Side-chain swaps in a nanobody against an archaeal polysaccharide biosynthesis protein

The target is a polysaccharide biosynthesis protein from Archaea: MRKKPKLCLACSAGGHLQEMLQLKPVYSRFEHFFFTFKRADSESLSKKEKVYFAERPARNPFSTLQTFAQAWKVLEREKPDAIISTGADVAVPMLIAGKLKGARIVFIESFCRPSKPSVSGRIAYLLSDLFIVQWKKVRKFYPKAVFGGSIF

The starting nanobody, numbered sequentially along its chain: ELQLVESGGGLVQAGGSLTVSCAASGRTSSIAAMAWSRQAPGKERELVAGIYGDRYTYYADTVKGRFTISRDNAKNTLYLQMNSLKPEDTAMYYCAAVLSNDDPQKAQDLYWGQGTQVTVSG

All structures and binding outcomes here are computed predictions, with no measurements behind them.

The binder's Asp102, in CDR3, lightly touches target Lys73 and Arg77. Should I prioritize D102Q when choosing which binders to make?

Result: No; predicted binding falls. The variant has no reliable pose, but the acid it removes may complement those two positive residues.

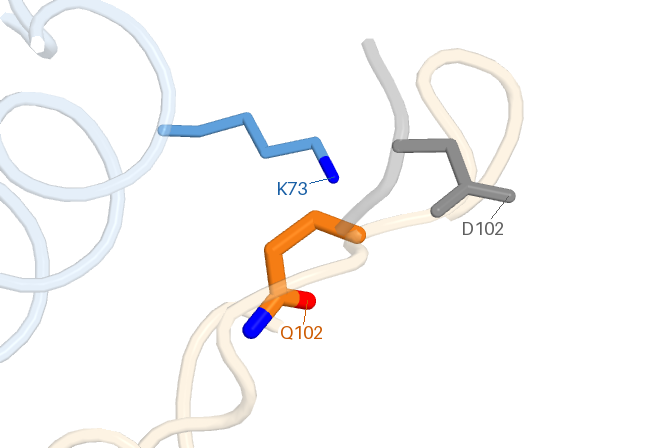
D102Q laid onto the earlier pose near target Lys73, with the old side chain gray, the new one orange and the target blue. Dashes in these pictures mark polar contacts in a single prediction; some don't hold up in repeat predictions, and the text doesn't count them.

In CDR2, Tyr56 rests against target Ile96. Is Y56F predicted to strengthen or weaken binding?

Result: It is predicted to strengthen it, and this variant becomes the working design. Phe56 reaches target Ile96, Leu100 and Leu127, a nonpolar patch that probably suits a ring without a hydroxyl. Elsewhere, binder Ser100 gains contacts with target Ala69 and Lys73, while binder Leu110 leaves target Phe62.

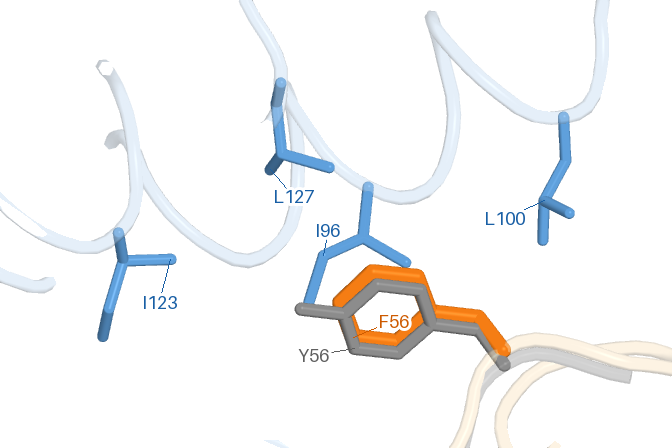
Y56F with target Ile96, Leu100, Ile123 and Leu127.

Binder Asp102 still grazes target Lys73 and Arg77. What consequence does D102W have for binding?

Result: Predicted binding becomes much weaker, with no dependable pose. Both swaps here remove a negative charge, and tryptophan's bulk may add to the cost.

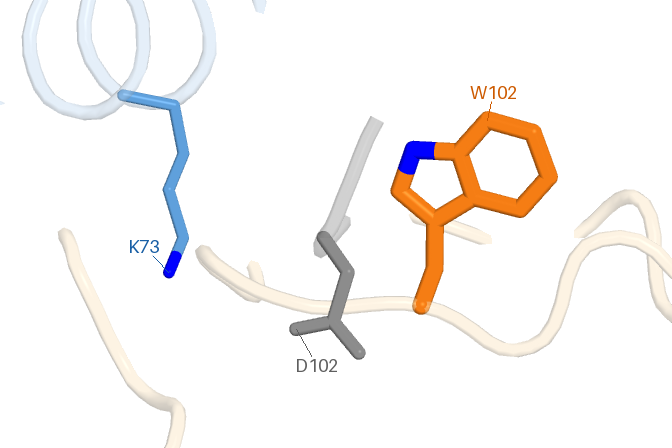
D102W laid onto the earlier pose near target Lys73.

Val98, in CDR3, sits against target Leu65, Gln66 and Ala69. How does V98M change affinity?

Result: It lowers predicted affinity sharply. No trustworthy pose emerges; the longer methionine may not fit where compact valine meets the target helix.

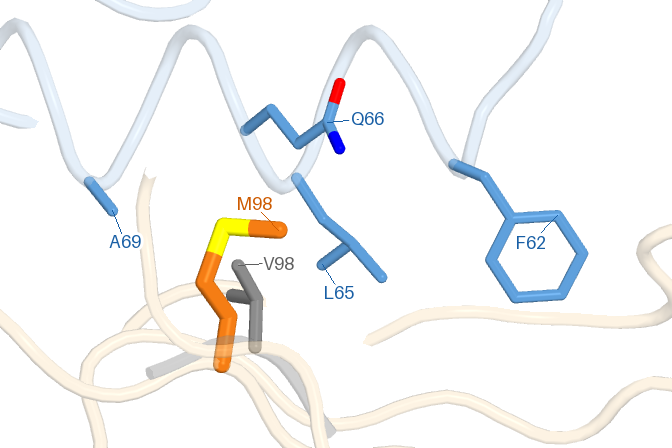
V98M with target Phe62, Leu65, Gln66 and Ala69.

Gln105, in CDR3, hydrogen-bonds to the target's strand backbone at Val51 and Phe53 and touches target Tyr52. Should I prioritize Q105N?

Result: There is no particular reason to; predicted binding is about the same, and the swap is set aside. The shorter amide keeps only the bond to target Phe53, which may be enough. Binder Ser100 also loses its contact with target Lys73.

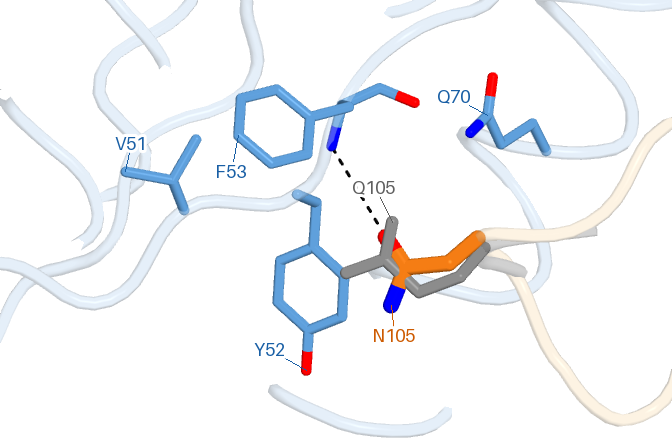
Q105N with target Val51, Tyr52, Phe53 and Gln70.

Ser100, in CDR3, hydrogen-bonds to the backbone of target Ala69 and touches target Lys73, while binder Gln105 holds the strand. Is S100P/Q105N predicted to strengthen or weaken binding?

Result: Neither; predicted binding stays about level, and the working design stands. Pro100 loses the hydrogen bond but lies against both target residues, and Asn105 bonds to target Phe53. A new salt bridge from binder Asp102 to target Lys73 may offset the lost bonds.

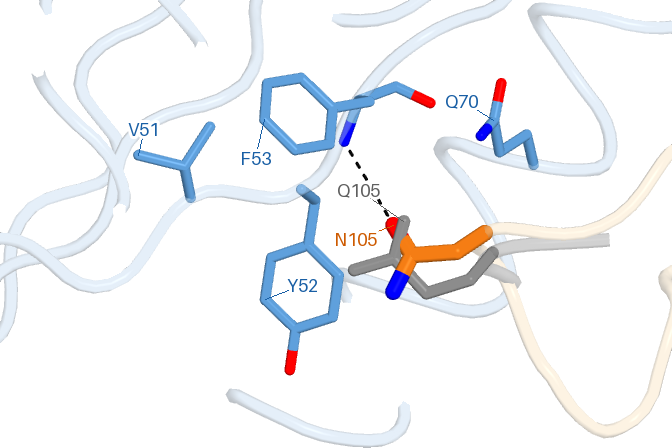
The Q105N swap of this pair with target Val51, Tyr52, Phe53 and Gln70.

In CDR3, Leu99 brushes target Ala69, while Gln108 lies against target Gln66, Ala69 and Gln70 and bonds to Gln66 through its own backbone. What does L99V/Q108Y do to binding?

Result: Modelled binding becomes far weaker, and the binder cannot be placed with confidence. A rigid tyrosine may crowd the target helix, but neither swap is tested alone.

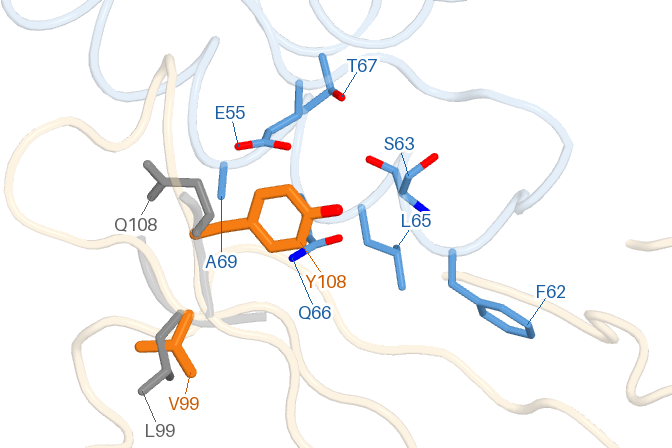
L99V/Q108Y laid onto the earlier pose, with target residues including Phe62, Leu65, Gln66 and Ala69.

The binder's Tyr52, in CDR2, covers target Leu65, Phe68 and Ile96, and Leu110, in CDR3, meets target Gln66. How does Y52N/L110S change affinity?

Result: Computed affinity drops steeply, leaving no reliable pose. Two smaller, polar side chains probably give up nonpolar packing, though their shares of the loss are unknown.

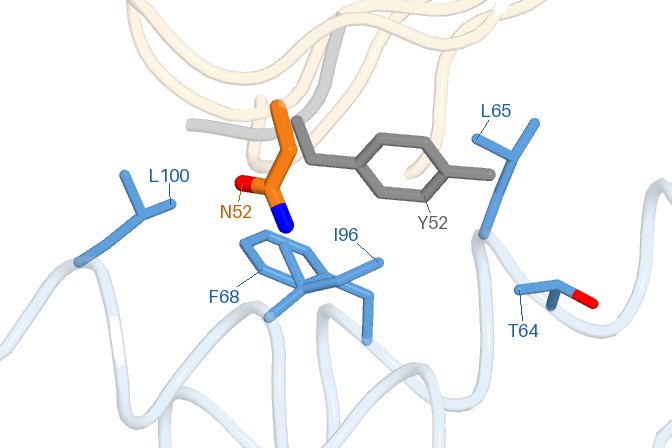
Y52N laid onto the earlier pose with target Thr64, Leu65, Phe68, Ile96 and Leu100.

Tyr58, in CDR2, has no steady target contact, while binder Gln105 bonds to target Val51 and Phe53. Should I prioritize Y58L/Q105N?

Result: Yes; predicted binding rises, and both swaps enter the working design. Leu58 only skims target Ile96, and Asn105 skims target Tyr52, Phe53 and Gln70. Since Q105N alone is neutral, Y58L or the pairing is the likely cause, but these faint contacts do not explain the gain.

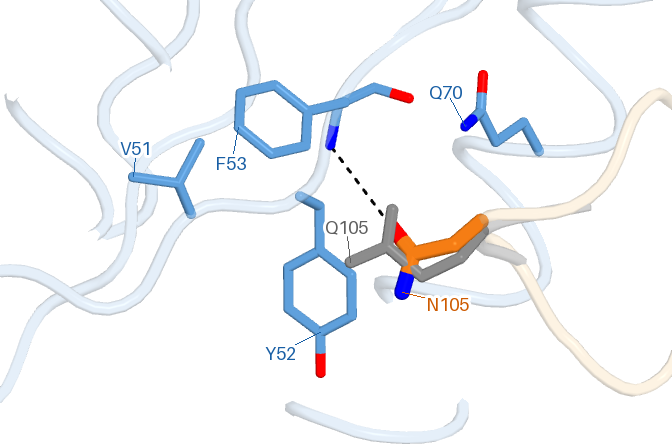
Q105N, made alongside Y58L, with target Val51, Tyr52, Phe53 and Gln70.

Ala107, in CDR3, just reaches target Glu55. Is A107R predicted to strengthen or weaken binding?

Result: Neither; predicted binding is little changed, so alanine stays. Arg107 grazes target Glu55 and Gln66 without forming a salt bridge, which may be why its charge adds nothing.

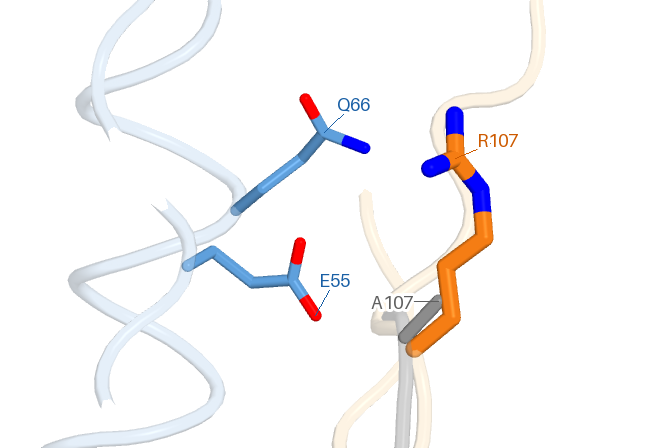
A107R with target Glu55 and Gln66.

Binder Ser100 now lightly touches target Ala69 and Trp72, and binder Asn105 skims target Tyr52, Phe53 and Gln70. What consequence does S100D/N105D have for binding?

Result: Predicted binding becomes weaker. Asp100 hydrogen-bonds to target Trp72 and Asp105 forms a salt bridge with target Arg77, but Asp100 also sits near the negative target Glu76. The pose shifts, trading several packing contacts. Repulsion or the shift may outweigh the new bonds, and neither swap can be singled out.

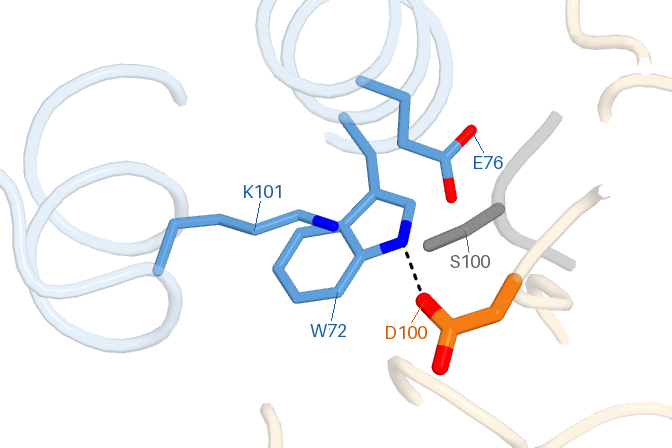
S100D with target Trp72, Glu76 and Lys101, the old binder laid onto the new pose.

Arg55, in CDR2, leans on target Leu100 and hydrogen-bonds to its backbone. How does R55S change affinity?

Result: Predicted affinity is about unchanged, and arginine stays. Ser55 hardly reaches target Leu100, and binder Asp102 loses a backbone bond to target Arg77, suggesting that these contacts contribute little.

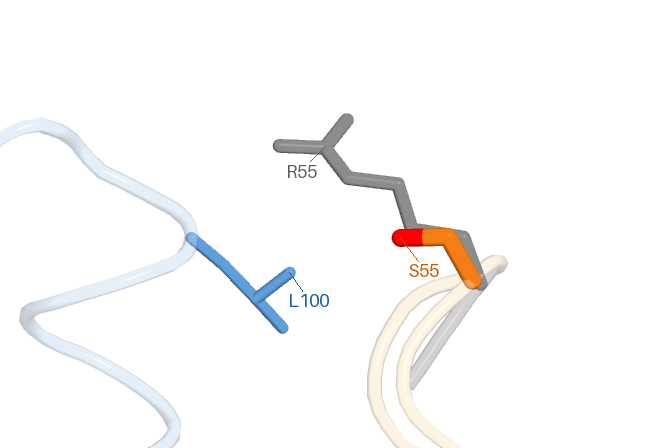
R55S with target Leu100.

Binder Gln108 still lies along target Gln66, Ala69 and Gln70, its backbone bonded to Gln66. Should I prioritize Q108G?

Result: Yes; predicted binding rises, and the swap joins the working design. The Gly108 backbone now bonds to both the backbone and side chain of target Gln66. The backbones of binder Asn105 and Ala107 gain bonds to target Gln70 and Glu55, respectively, although some packing on target Leu65 and Val74 is lost. Small, flexible glycine probably lets the loop settle closer.

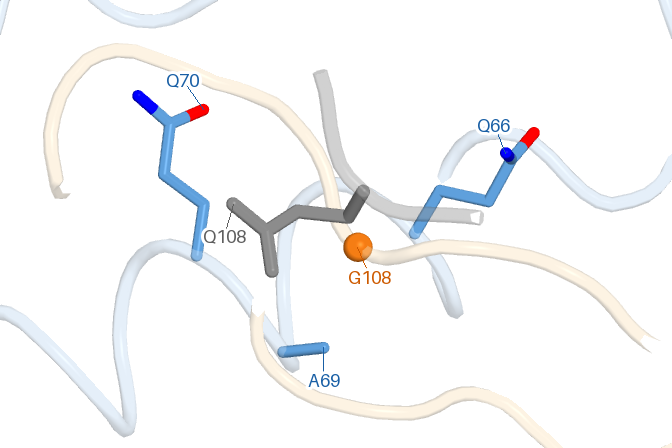
Q108G with target Gln66, Ala69 and Gln70.

Binder Leu110 now contacts target Phe62 and Gln66. Is L110F predicted to strengthen or weaken binding?

Result: Neither; predicted binding stays about the same, so leucine remains. Phe110 keeps both contacts and adds target Leu65, and binder Leu47 gains packing. Losses elsewhere, including the bond from binder Ala107 to target Glu55, may cancel the benefit.

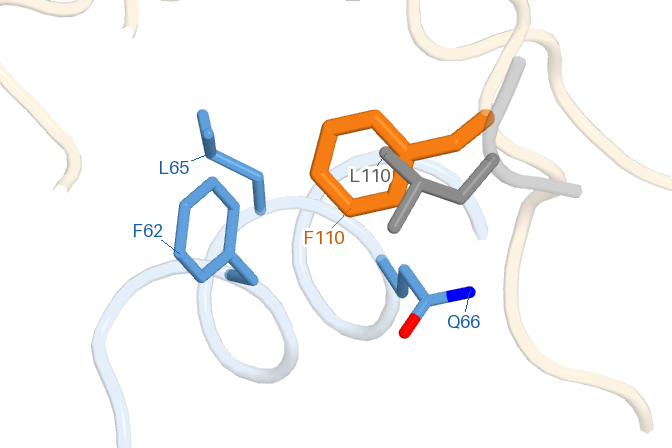
L110F with target Phe62, Leu65 and Gln66.

Binder Tyr52 covers target Thr64, Leu65, Phe68 and Ile96, while binder Asn105 hydrogen-bonds to target Phe53 and Gln70. How does Y52M/N105I change affinity?

Result: It lowers predicted affinity. Met52 keeps those contacts except Thr64, while Ile105 makes neither hydrogen bond, and binder Ala107 loses its bond to target Glu55. The missing ring, the missing amide or both could be responsible.

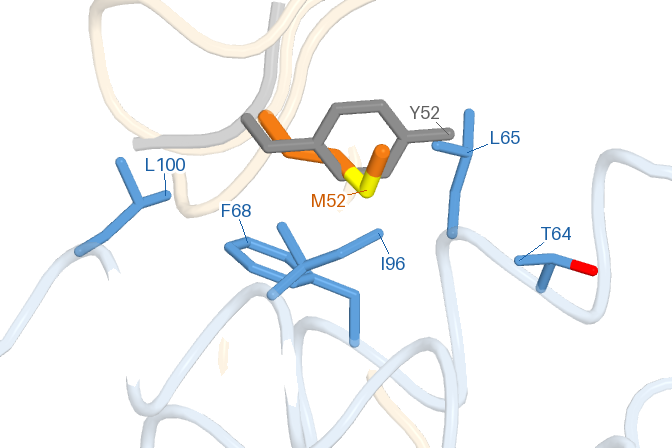
Y52M with target Thr64, Leu65, Phe68, Ile96 and Leu100.

The best design overall carries Y56F/Y58L/Q105N/Q108G. It is predicted to bind far better than the start, with moderate confidence in the modelled interface.

Its sequence: ELQLVESGGGLVQAGGSLTVSCAASGRTSSIAAMAWSRQAPGKERELVAGIYGDRFTLYADTVKGRFTISRDNAKNTLYLQMNSLKPEDTAMYYCAAVLSNDDPNKAGDLYWGQGTQVTVSG

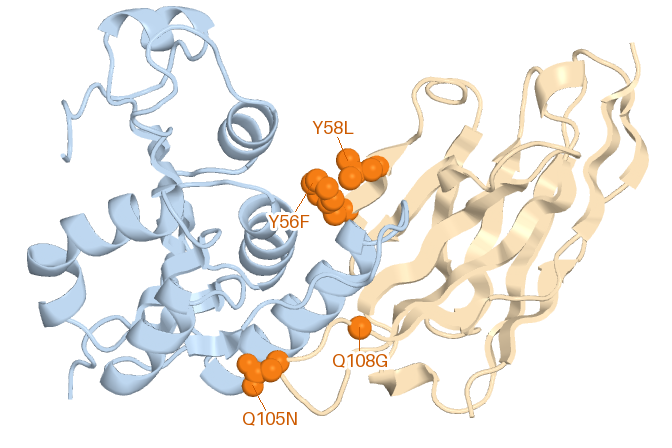
The final complex, target pale blue and binder pale orange, with side chains that differ from the start as orange spheres.

The predictions favor a binder that covers the target's nonpolar surface. Binder Tyr52 and Phe56 supply rings for target Leu65, Phe68, Ile96, Leu100 and Leu127, and compact Val98 fits against the helix. Target Phe62 is met by untested framework residues, including Leu47 and Trp112, and by binder position 110, where leucine and phenylalanine do about equally well. Leucine at binder position 58, tested only with Asn105, is favored for unclear reasons.

In CDR3, they favor aspartate at 102 near target Lys73 and Arg77, an amide at 105 for the target strand, and glycine at 108 for backbone bonding to target Gln66. Binder positions 55 and 107 tolerate the swaps tried. The predictions argue against lengthening Val98 or removing the acid at 102. Less certainly, because the swaps come in pairs, they disfavor a large ring at 108, replacing binder Tyr52, and placing an acid beside target Glu76.